# Mutating a minibinder against MobA

Target, MobA from Haematobacter (possibly a single domain of the protein): MRVGLLLAGGLSRRFGTQDKLLADWTGHPLISWAASALAAVPLEARIAVAAPELSPLLPGYDMLRPPRPAEQSASLRLGVRRAREMGADRLLIVLADMPRIDTATMAAVLSGRGASCVTDGVRRMPPAAFDADSFEALLALEGDRGAGHMLQTITGDGLIQVAPQMLHDIDRPADLTGETSGSE

Starting design, a 68-residue minibinder: MAEYYYKKARFYYNAAMFVRRQKKDRLKEYGSMSPASARIFAELYAWNMRKYKKYKKLYKEEAKKEAQ

Structure prediction before any mutation:
Amino acid sequence: MRVGLLLAGGLSRRFGTQDKLLADWTGHPLISWAASALAAVPLEARIAVAAPELSPLLPGYDMLRPPRPAEQSASLRLGVRRAREMGADRLLIVLADMPRIDTATMAAVLSGRGASCVTDGVRRMPPAAFDADSFEALLALEGDRGAGHMLQTITGDGLIQVAPQMLHDIDRPADLTGETSGSE
Amino acid sequence: MAEYYYKKARFYYNAAMFVRRQKKDRLKEYGSMSPASARIFAELYAWNMRKYKKYKKLYKEEAKKEAQ
């Protein structure tokens, strides 16, 4: 059983009073891009750790409320527990603030064996996929470190090469326009 | 049951259309696409369309029962 996990719980901390995931990016709410891409991956089930208000943008997702306090590892652990309860043998983890990751890239990561993720040659990022024998390690993650340390151990066929632009995340309001400070 | 099949059919149709849009956007951005990438997009589109057709058929069958 292959399960997708969309992490959307702790991503709004840097936006101040704005909800990043509802902000317009290229004509649609930011979350809708990653969610629609993951919806098209051949999966038996999909989990979203996201505020309940986002559910109209997440048809077909099993919704989990983000834990409080909203630590990256806490949201990940919550999703891994639900996937294990479903009987998942492979879990595909996707971040809601990376709108450029396409379905083909997600499918390539999913179809690998063992731990897999994307890289641009410098960074290793979700989408990342893990078999059930890694779920205990994912459940042992603590604090704000997330799964990043586990990605550093991935080698060989587990690394899916992507263009650097695909790994652009939306972290600040200026990122929504692709703008940096010199373009006004 | 008909509502369930309708929602499933709609889900997979929307997924297939999104895959088609992604392929178009990638071609526009990069100008070309490797045969391997093109094959992956075609497979994703076909898989979602097969699921759509399955649930569309189930929806039609359930709607016929309700009309009796």
């Amino acid at each position: 059983m292959r399960v997708g996990l969309l992490l959307a719980g702790g991503l709004s901390r840097r936006f101040g009073t704005q909800d990043k995931l509802l902000a317009d990016w290229t004509g649609h709410p930011l979350i809708s891009w990653a969610a629609s891409a993951l919806a098209a991956v051949p999966l038996e089930a999909r989990i979203a750790v996201a505020a309940p208000e986002l559910s109209p943008l997440l048809p077909g997702y099993d919704m989990l409320r983000p834990p409080r306090p909203a630590e990256q590892s806490a949201s990940l652990r919550l999703g891994v527990r639900r996937a294990r309860e479903m009987g998942a043998d492979r879990l595909l983890i996707v971040l809601a603030d990376m709108p450029r990751i396409d379905t083909a890239t997600m499918a390539a990561v999913l179809s690998g064996r063992g731990a897999s993720c994307v890289t641009d040659g410098v960074r290793r990022m979700p989408p990342a996929a893990f078999d059930a024998d890694s779920f205990e390690a994912l459940l042992a993650l603590e604090g704000d470190r997330g799964a990043g340390h586990m990605l550093q151990t991935i080698t060989g066929d587990g690394l899916i090469q992507v263009a650097p632009q695909m790994l652009h995340d939306i972290d600040r309001p200026a990122d929504l326009t692709g703008e940096t400070s010199g373009s006004e | 049951m008909a509502e369930y099949y309708y929602k499933k059919a709609r889900f997979y149709y929307n997924a297939a259309m999104f895959v088609r849009r992604q392929k178009k956007d990638r071609l526009k951005e990069y100008g070309s696409m490797s045969p391997a990438s093109a094959r992956i997009f075609a497979e994703l589109y076909a898989w979602n369309m097969r699921k759509y057709k399955k649930y569309k058929k189930l929806y039609k069958e359930e709607a016929k029962k309700e009309a009796q």

All structures and outcomes here were predicted computationally, and none was tested by experiment.

## The middle of helix 1

The first variant, V19A, was predicted to destabilize the complex, and the starting design was kept. Val19, on the binder's helix 1, had rested against the target's Thr103. Alanine lost that contact and only grazed the target's Ala40, which suggests that valine's branched side chain was needed to bridge the gap.

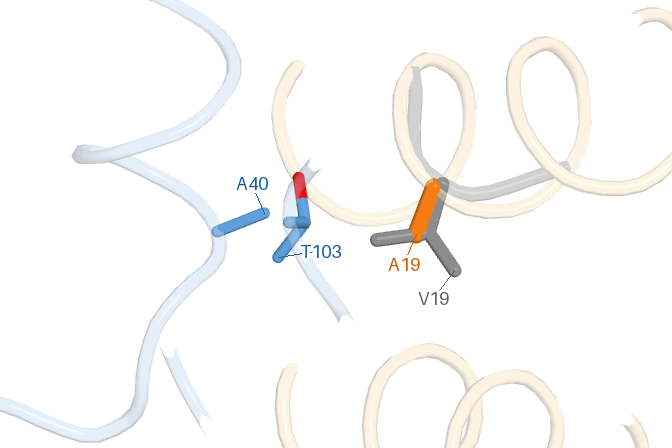
V19A near the target's Ala40 and Thr103, with the old side chain in gray, the new one in orange and target residues in blue. These views use one predicted model apiece and draw its polar contacts as dashes; the text goes by what most predictions agree on, which may be fewer bonds.

F18Y made the binder much less likely to bind, by the model. Phe18 had lain across Trp33, Ser36 and Ala37 on a target helix. Tyrosine retained Ser36 and Ala37 but lost Trp33, while the binder's Leu44 lost the target's Ala107. The added hydroxyl may have shifted the ring away from a favorable aromatic contact.

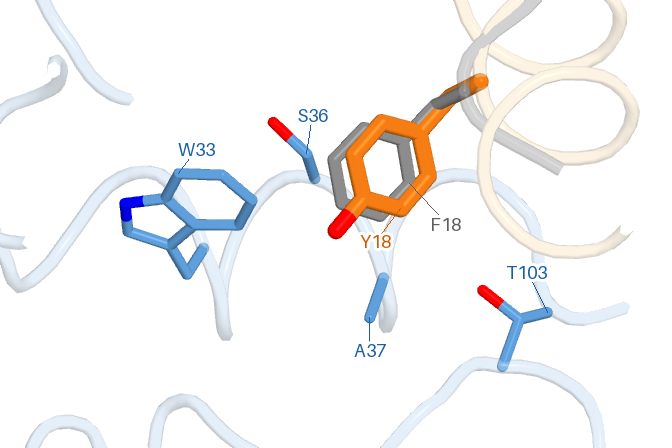
F18Y with the target's Trp33, Ser36, Ala37 and Thr103.

## Helix 2 near the target's Pro42 and Ala40

With L44T, predicted stability was about the same, so the mutation was not adopted. Leu44, on the binder's helix 2, had touched the target's Pro42, Thr103, Ala104 and Ala107; the shorter threonine reached only Pro42 and Thr103. New contacts from the binder's Arg26, Tyr30 and Ile40, to the target's Thr105, Ala163 and Ala108 respectively, may have offset the loss.

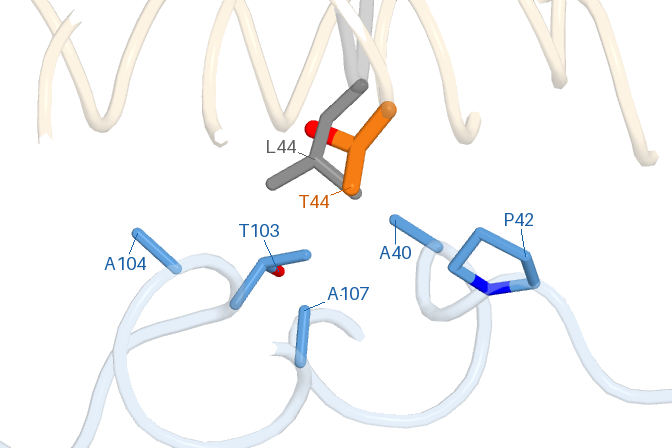
L44T among the target's Pro42, Thr103, Ala104 and Ala107.

L44K was predicted to destabilize the complex severely. The model could not place this variant on the target with confidence, so its contacts could not be read. Leucine's surroundings had been largely nonpolar, and burying a charged amine there would probably be costly. The position seemed more sensitive to charge than to a loss of bulk.

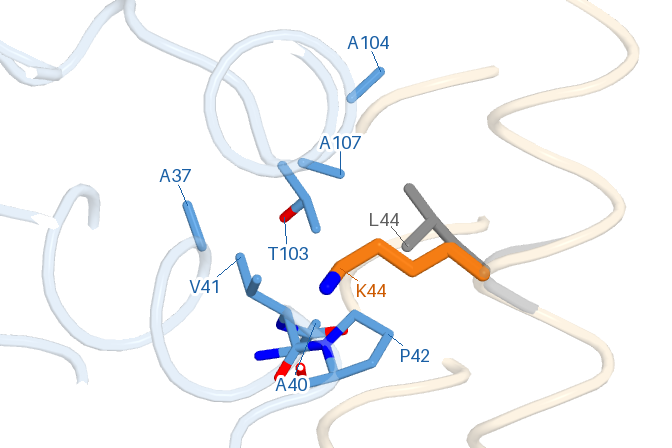
L44K laid onto the earlier design's pose, with the target's Pro42, Thr103, Ala104 and Ala107.

The model also rated N48D far less likely to bind. Asn48, a turn further along helix 2, had hydrogen-bonded to the backbone of the target's Ala40, and the variant had no reliable binding pose. Aspartate resembles asparagine in shape but is negatively charged and cannot donate a hydrogen bond, so it would be a poor partner for a backbone carbonyl.

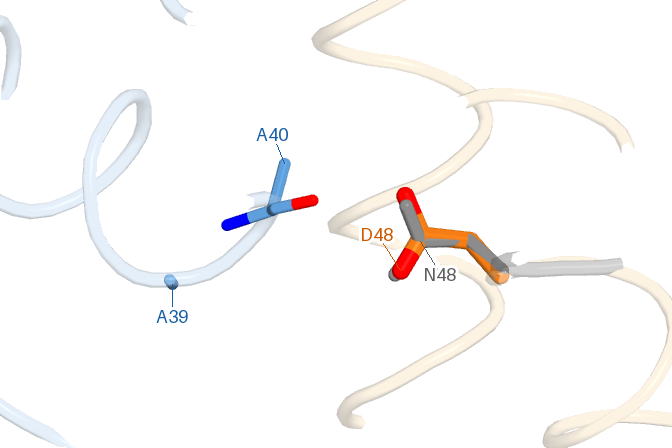
N48D beside the target's Ala39 and Ala40.

## Around binder positions 11 and 37

F11Y left the predicted stability essentially unchanged and was not kept. Phe11, early in helix 1, had contacted the target's Ala39, Arg46, Pro59 and Gly60. Tyrosine stayed against Ala39 and made hydrogen bonds to its backbone and to Arg46, but left Pro59 and Gly60. The Arg26 and Tyr30 contacts seen with L44T also reappeared. This exchange of nonpolar for polar contacts brought no evident gain.

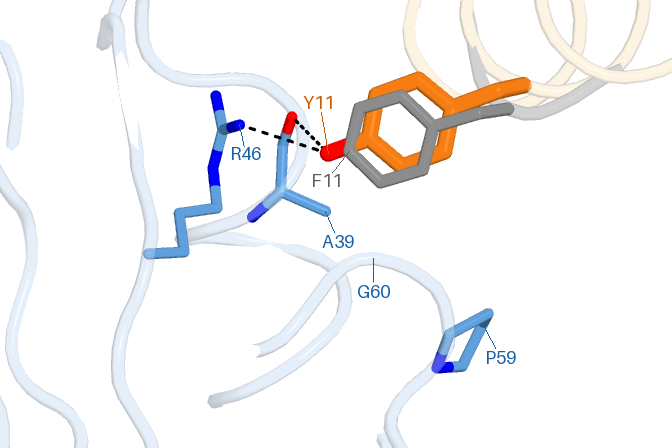
F11Y with the target's Ala39, Arg46, Pro59 and Gly60.

S37I was predicted to stabilize the complex and became the best design so far. Neither serine nor isoleucine at this helix 2 position made a persistent contact with the target, although the binder's Tyr30 gained one with the target's Ala163. That contact had also appeared in variants that were no better, so the contacts did not explain the gain. Isoleucine may have steadied the binder's own fold.

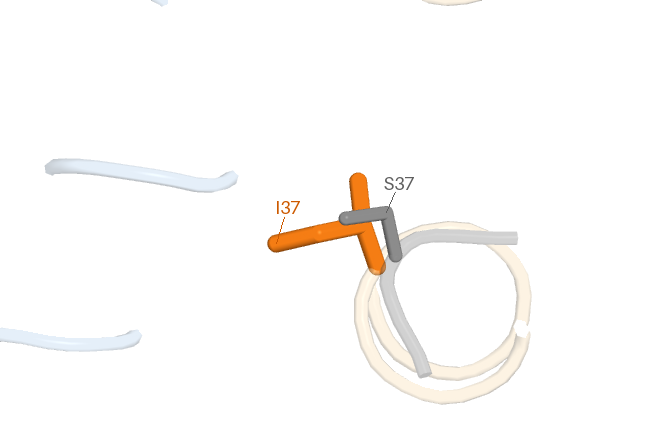
S37I, with no target residue close enough to be drawn.

## Helix 2 near the target's Ala104 and Ala40

Added to the S37I design, F41Y sharply lowered the modelled likelihood of binding. The binder's Phe41 had sat against the target's Ala104. Tyrosine preserved this and added a hydrogen bond to the target's Asp102, but the binder's Phe18 and Arg21 both lost the target's Trp33, and Tyr30 lost Ala163. Accommodating the hydroxyl may have displaced helix 1.

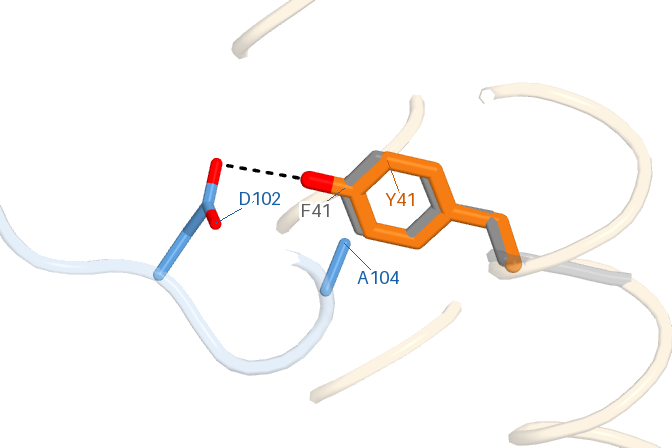
F41Y next to the target's Asp102 and Ala104.

N48W was predicted to give a less stable complex than the best design so far. Like asparagine, tryptophan hydrogen-bonded to the backbone of the target's Ala40, and it added contacts with Ala40 and Pro42. Despite further gains at the target's Ala108 and Met166, the binder's Phe11 lost the target's Ala39 and Arg46, and its Ala15 lost Ala40. The large ring probably crowded its neighbors off this patch.

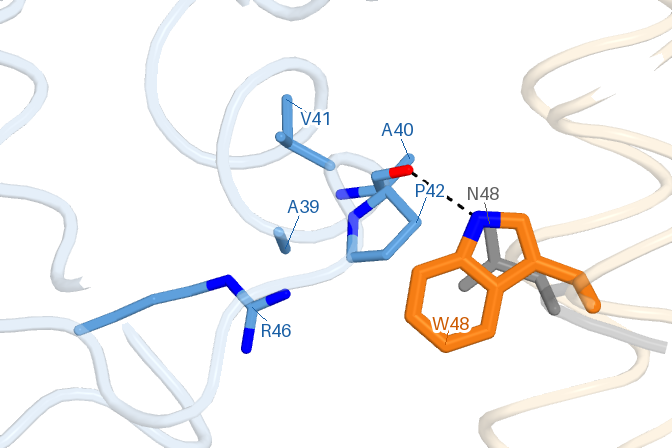
N48W with the target's Ala39, Ala40, Pro42 and Arg46.

## Helix 1 along the target's Trp33 to Ala40

By the model, F11W was about as likely to bind as the best design so far, and phenylalanine stayed. In that design, Phe11 touched the target's Ala39 and Arg46, and tryptophan did the same. The larger ring found no new partner, consistent with a position that had room to spare.

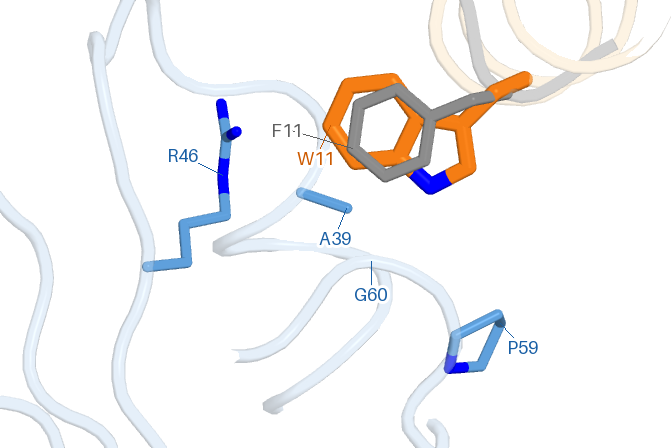
F11W near the target's Ala39, Arg46, Pro59 and Gly60.

F18H lowered the predicted stability of the complex. The smaller, more polar histidine retained the target's Ser36 but lost the contacts that phenylalanine had made with Trp33 and Ala37. Both histidine and tyrosine had now given up Trp33, suggesting that this patch favored a wholly nonpolar ring.

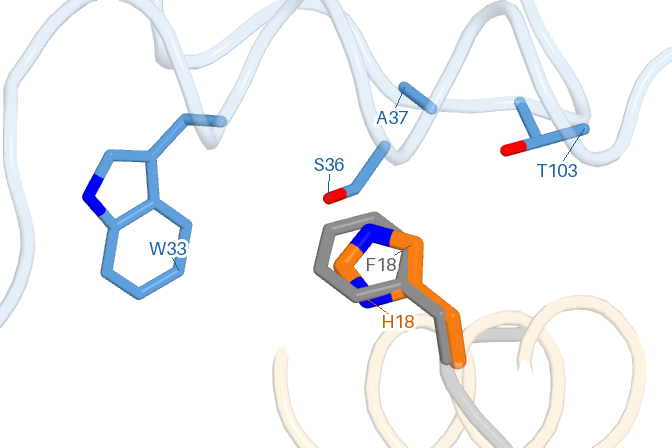
F18H with the target's Trp33, Ser36, Ala37 and Thr103.

A15N made binding more likely, by the model, and joined S37I in the best design so far. The binder's Ala15 had simply touched the target's Ala40. Asparagine kept that contact and added a hydrogen bond to the backbone of Ala39, plausibly the source of the gain, since a small amide can satisfy an exposed carbonyl near the end of a helix. Elsewhere, the binder's Ile40 gained the target's Ala108, while Phe11 lost Arg46.

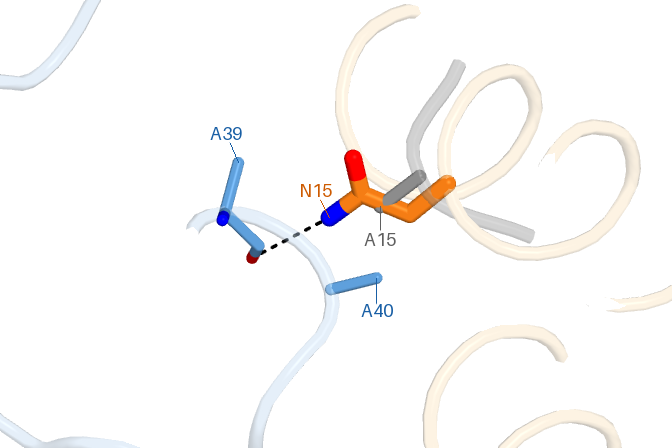
A15N beside the target's Ala39 and Ala40.

## Around the target's Asp102 to Ala107

R26Y, made on the design carrying S37I and A15N, was predicted to destabilize the complex. Arg26, late in helix 1, had formed a salt bridge with the target's Asp102 and, in this design, a hydrogen bond to Thr105. Tyrosine made neither and only brushed Asp102. The binder also gained contacts at the target's Ala39 and Arg46 and lost some at Trp33 and Ala108, but the missing charge pair seemed the likeliest cause.

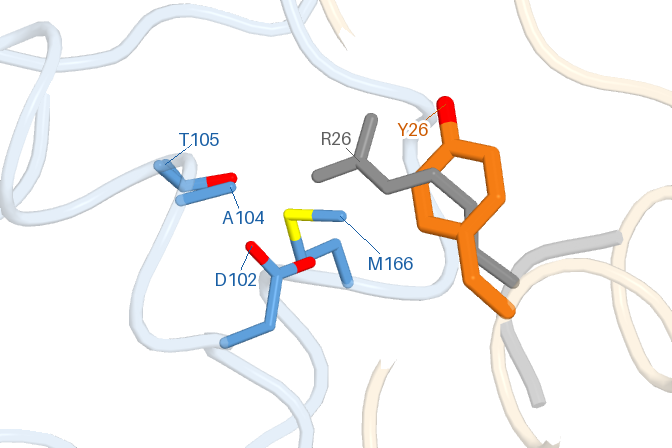
R26Y with the target's Asp102, Thr105 and Met166.

L44A had little effect on predicted stability and was not carried forward. Alanine kept the target's Pro42 but gave up leucine's contacts with Thr103, Ala104 and Ala107. Meanwhile, the binder's Phe11 reached the target's Pro59 and Gly60, Asn15 settled against Ala39, and Arg21 left Trp33. As with threonine, a smaller uncharged residue was tolerated, so leucine's broad contact apparently overstated its importance.

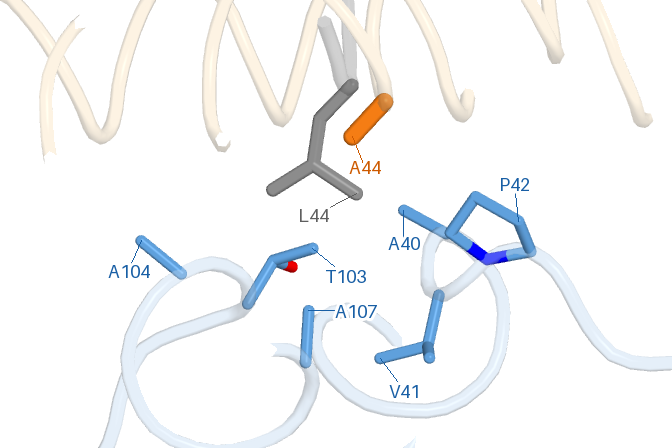
L44A among the target's Pro42, Thr103, Ala104 and Ala107.

For F41L, the model predicted a much less stable complex. Leucine still touched the target's Ala104, as phenylalanine had, but the binder's Ile40 lost the target's Ala108 and Leu44 lost Ala104. These shifts seemed modest for so large an effect. Taken with F41Y, the result suggested that phenylalanine's exact shape helped seat the binder's helices against the target.

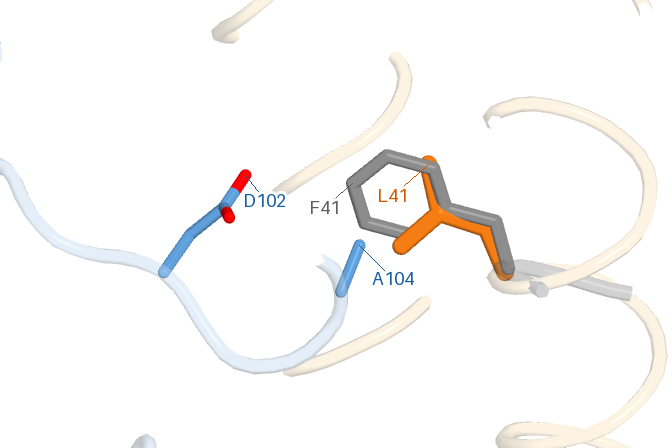
F41L next to the target's Asp102 and Ala104.

The R26F variant was less likely to bind than the best design so far, by the model. Phenylalanine only skimmed the target's Asp102 and Met166, and arginine's salt bridge to Asp102 and hydrogen bond to Thr105 were gone. Since tyrosine had fared similarly, a neutral ring seemed a poor substitute for a long, positively charged side chain.

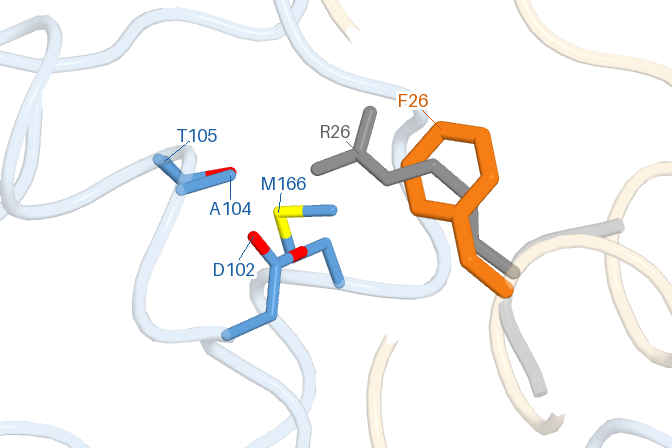
R26F with the target's Asp102, Thr105 and Met166.

## Helix 1 at positions 11 and 22

F11L neither stabilized nor destabilized the predicted complex appreciably, and it was not adopted. Phe11 by now touched only the target's Ala39. Leucine lost that and made a glancing contact with Pro59, while the binder's Asn48 drew against the target's Ala40. With tyrosine, tryptophan and leucine all tolerated, this position appeared to contribute little that was specific.

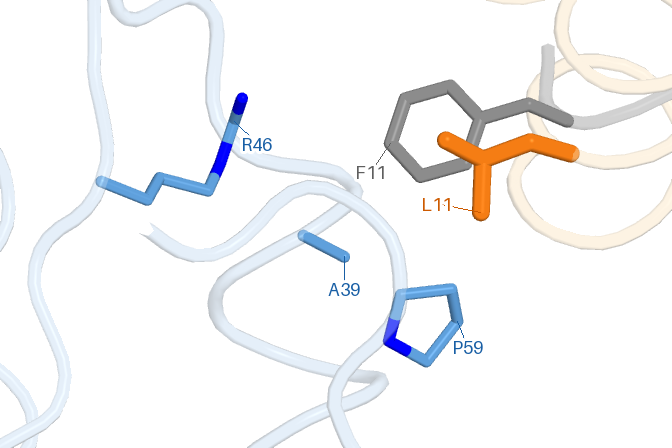
F11L near the target's Ala39, Arg46 and Pro59.

Q22K was predicted to destabilize the complex greatly. The binder's Gln22 had nestled against the target's Asp102 and Thr103, hydrogen-bonding to both the backbone and the side chain of Thr103. Lysine held no lasting contact, despite the nearby acid; the binder's Val19 also lost Thr103, and Arg21 lost the target's Trp33. An amide can both donate and accept hydrogen bonds, whereas lysine's amine only donates, which probably explained the difference.

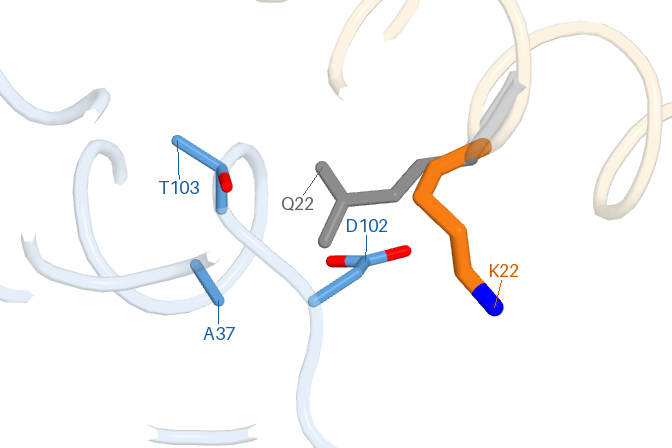
Q22K with the target's Ala37, Asp102 and Thr103.

## The resulting interface

The best design overall carried S37I and A15N. By the model, it was far more likely to bind than the starting design, and its interface was predicted with confidence.

Final design: MAEYYYKKARFYYNNAMFVRRQKKDRLKEYGSMSPAIARIFAELYAWNMRKYKKYKKLYKEEAKKEAQ

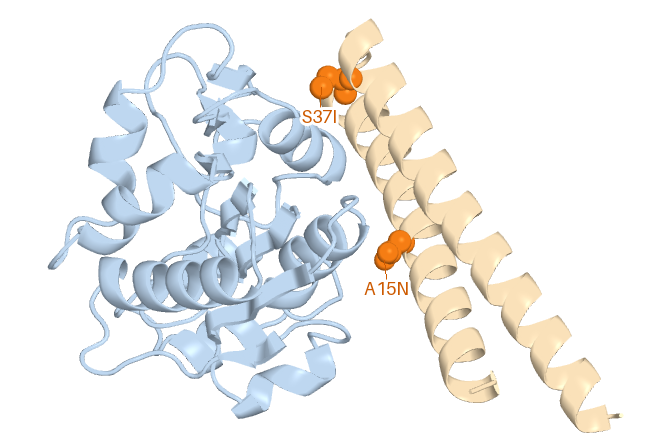
The whole final complex, with the target in pale blue, the binder in pale orange and the side chains changed by A15N and S37I as orange spheres.

Against the target helix running from Trp33 to Ala40, the predictions favored a nonpolar ring at binder position 18, where phenylalanine reached Trp33, and small amides at 15 and 48 to hydrogen-bond with the backbone of Ala39 and Ala40. Around the target's Asp102 to Thr105, they favored valine at 19 against Thr103, glutamine at 22 for its hydrogen bonds to that residue, arginine at 26 to pair with Asp102, and phenylalanine at 41 against Ala104. Isoleucine was preferred to serine at 37, though it made no steady target contact.

Binder position 11 accepted varied large side chains, and 44 accepted smaller uncharged ones. The predictions argued against a charge at 44 or 48, lysine at 22, a bulky ring at 48, polar rings at 18, tyrosine or leucine at 41, neutral rings at 26 and alanine at 19. An added hydrogen bond was not enough in itself: it accompanied a predicted gain at 15, no change at 11, and a large loss at 41, where other contacts came apart.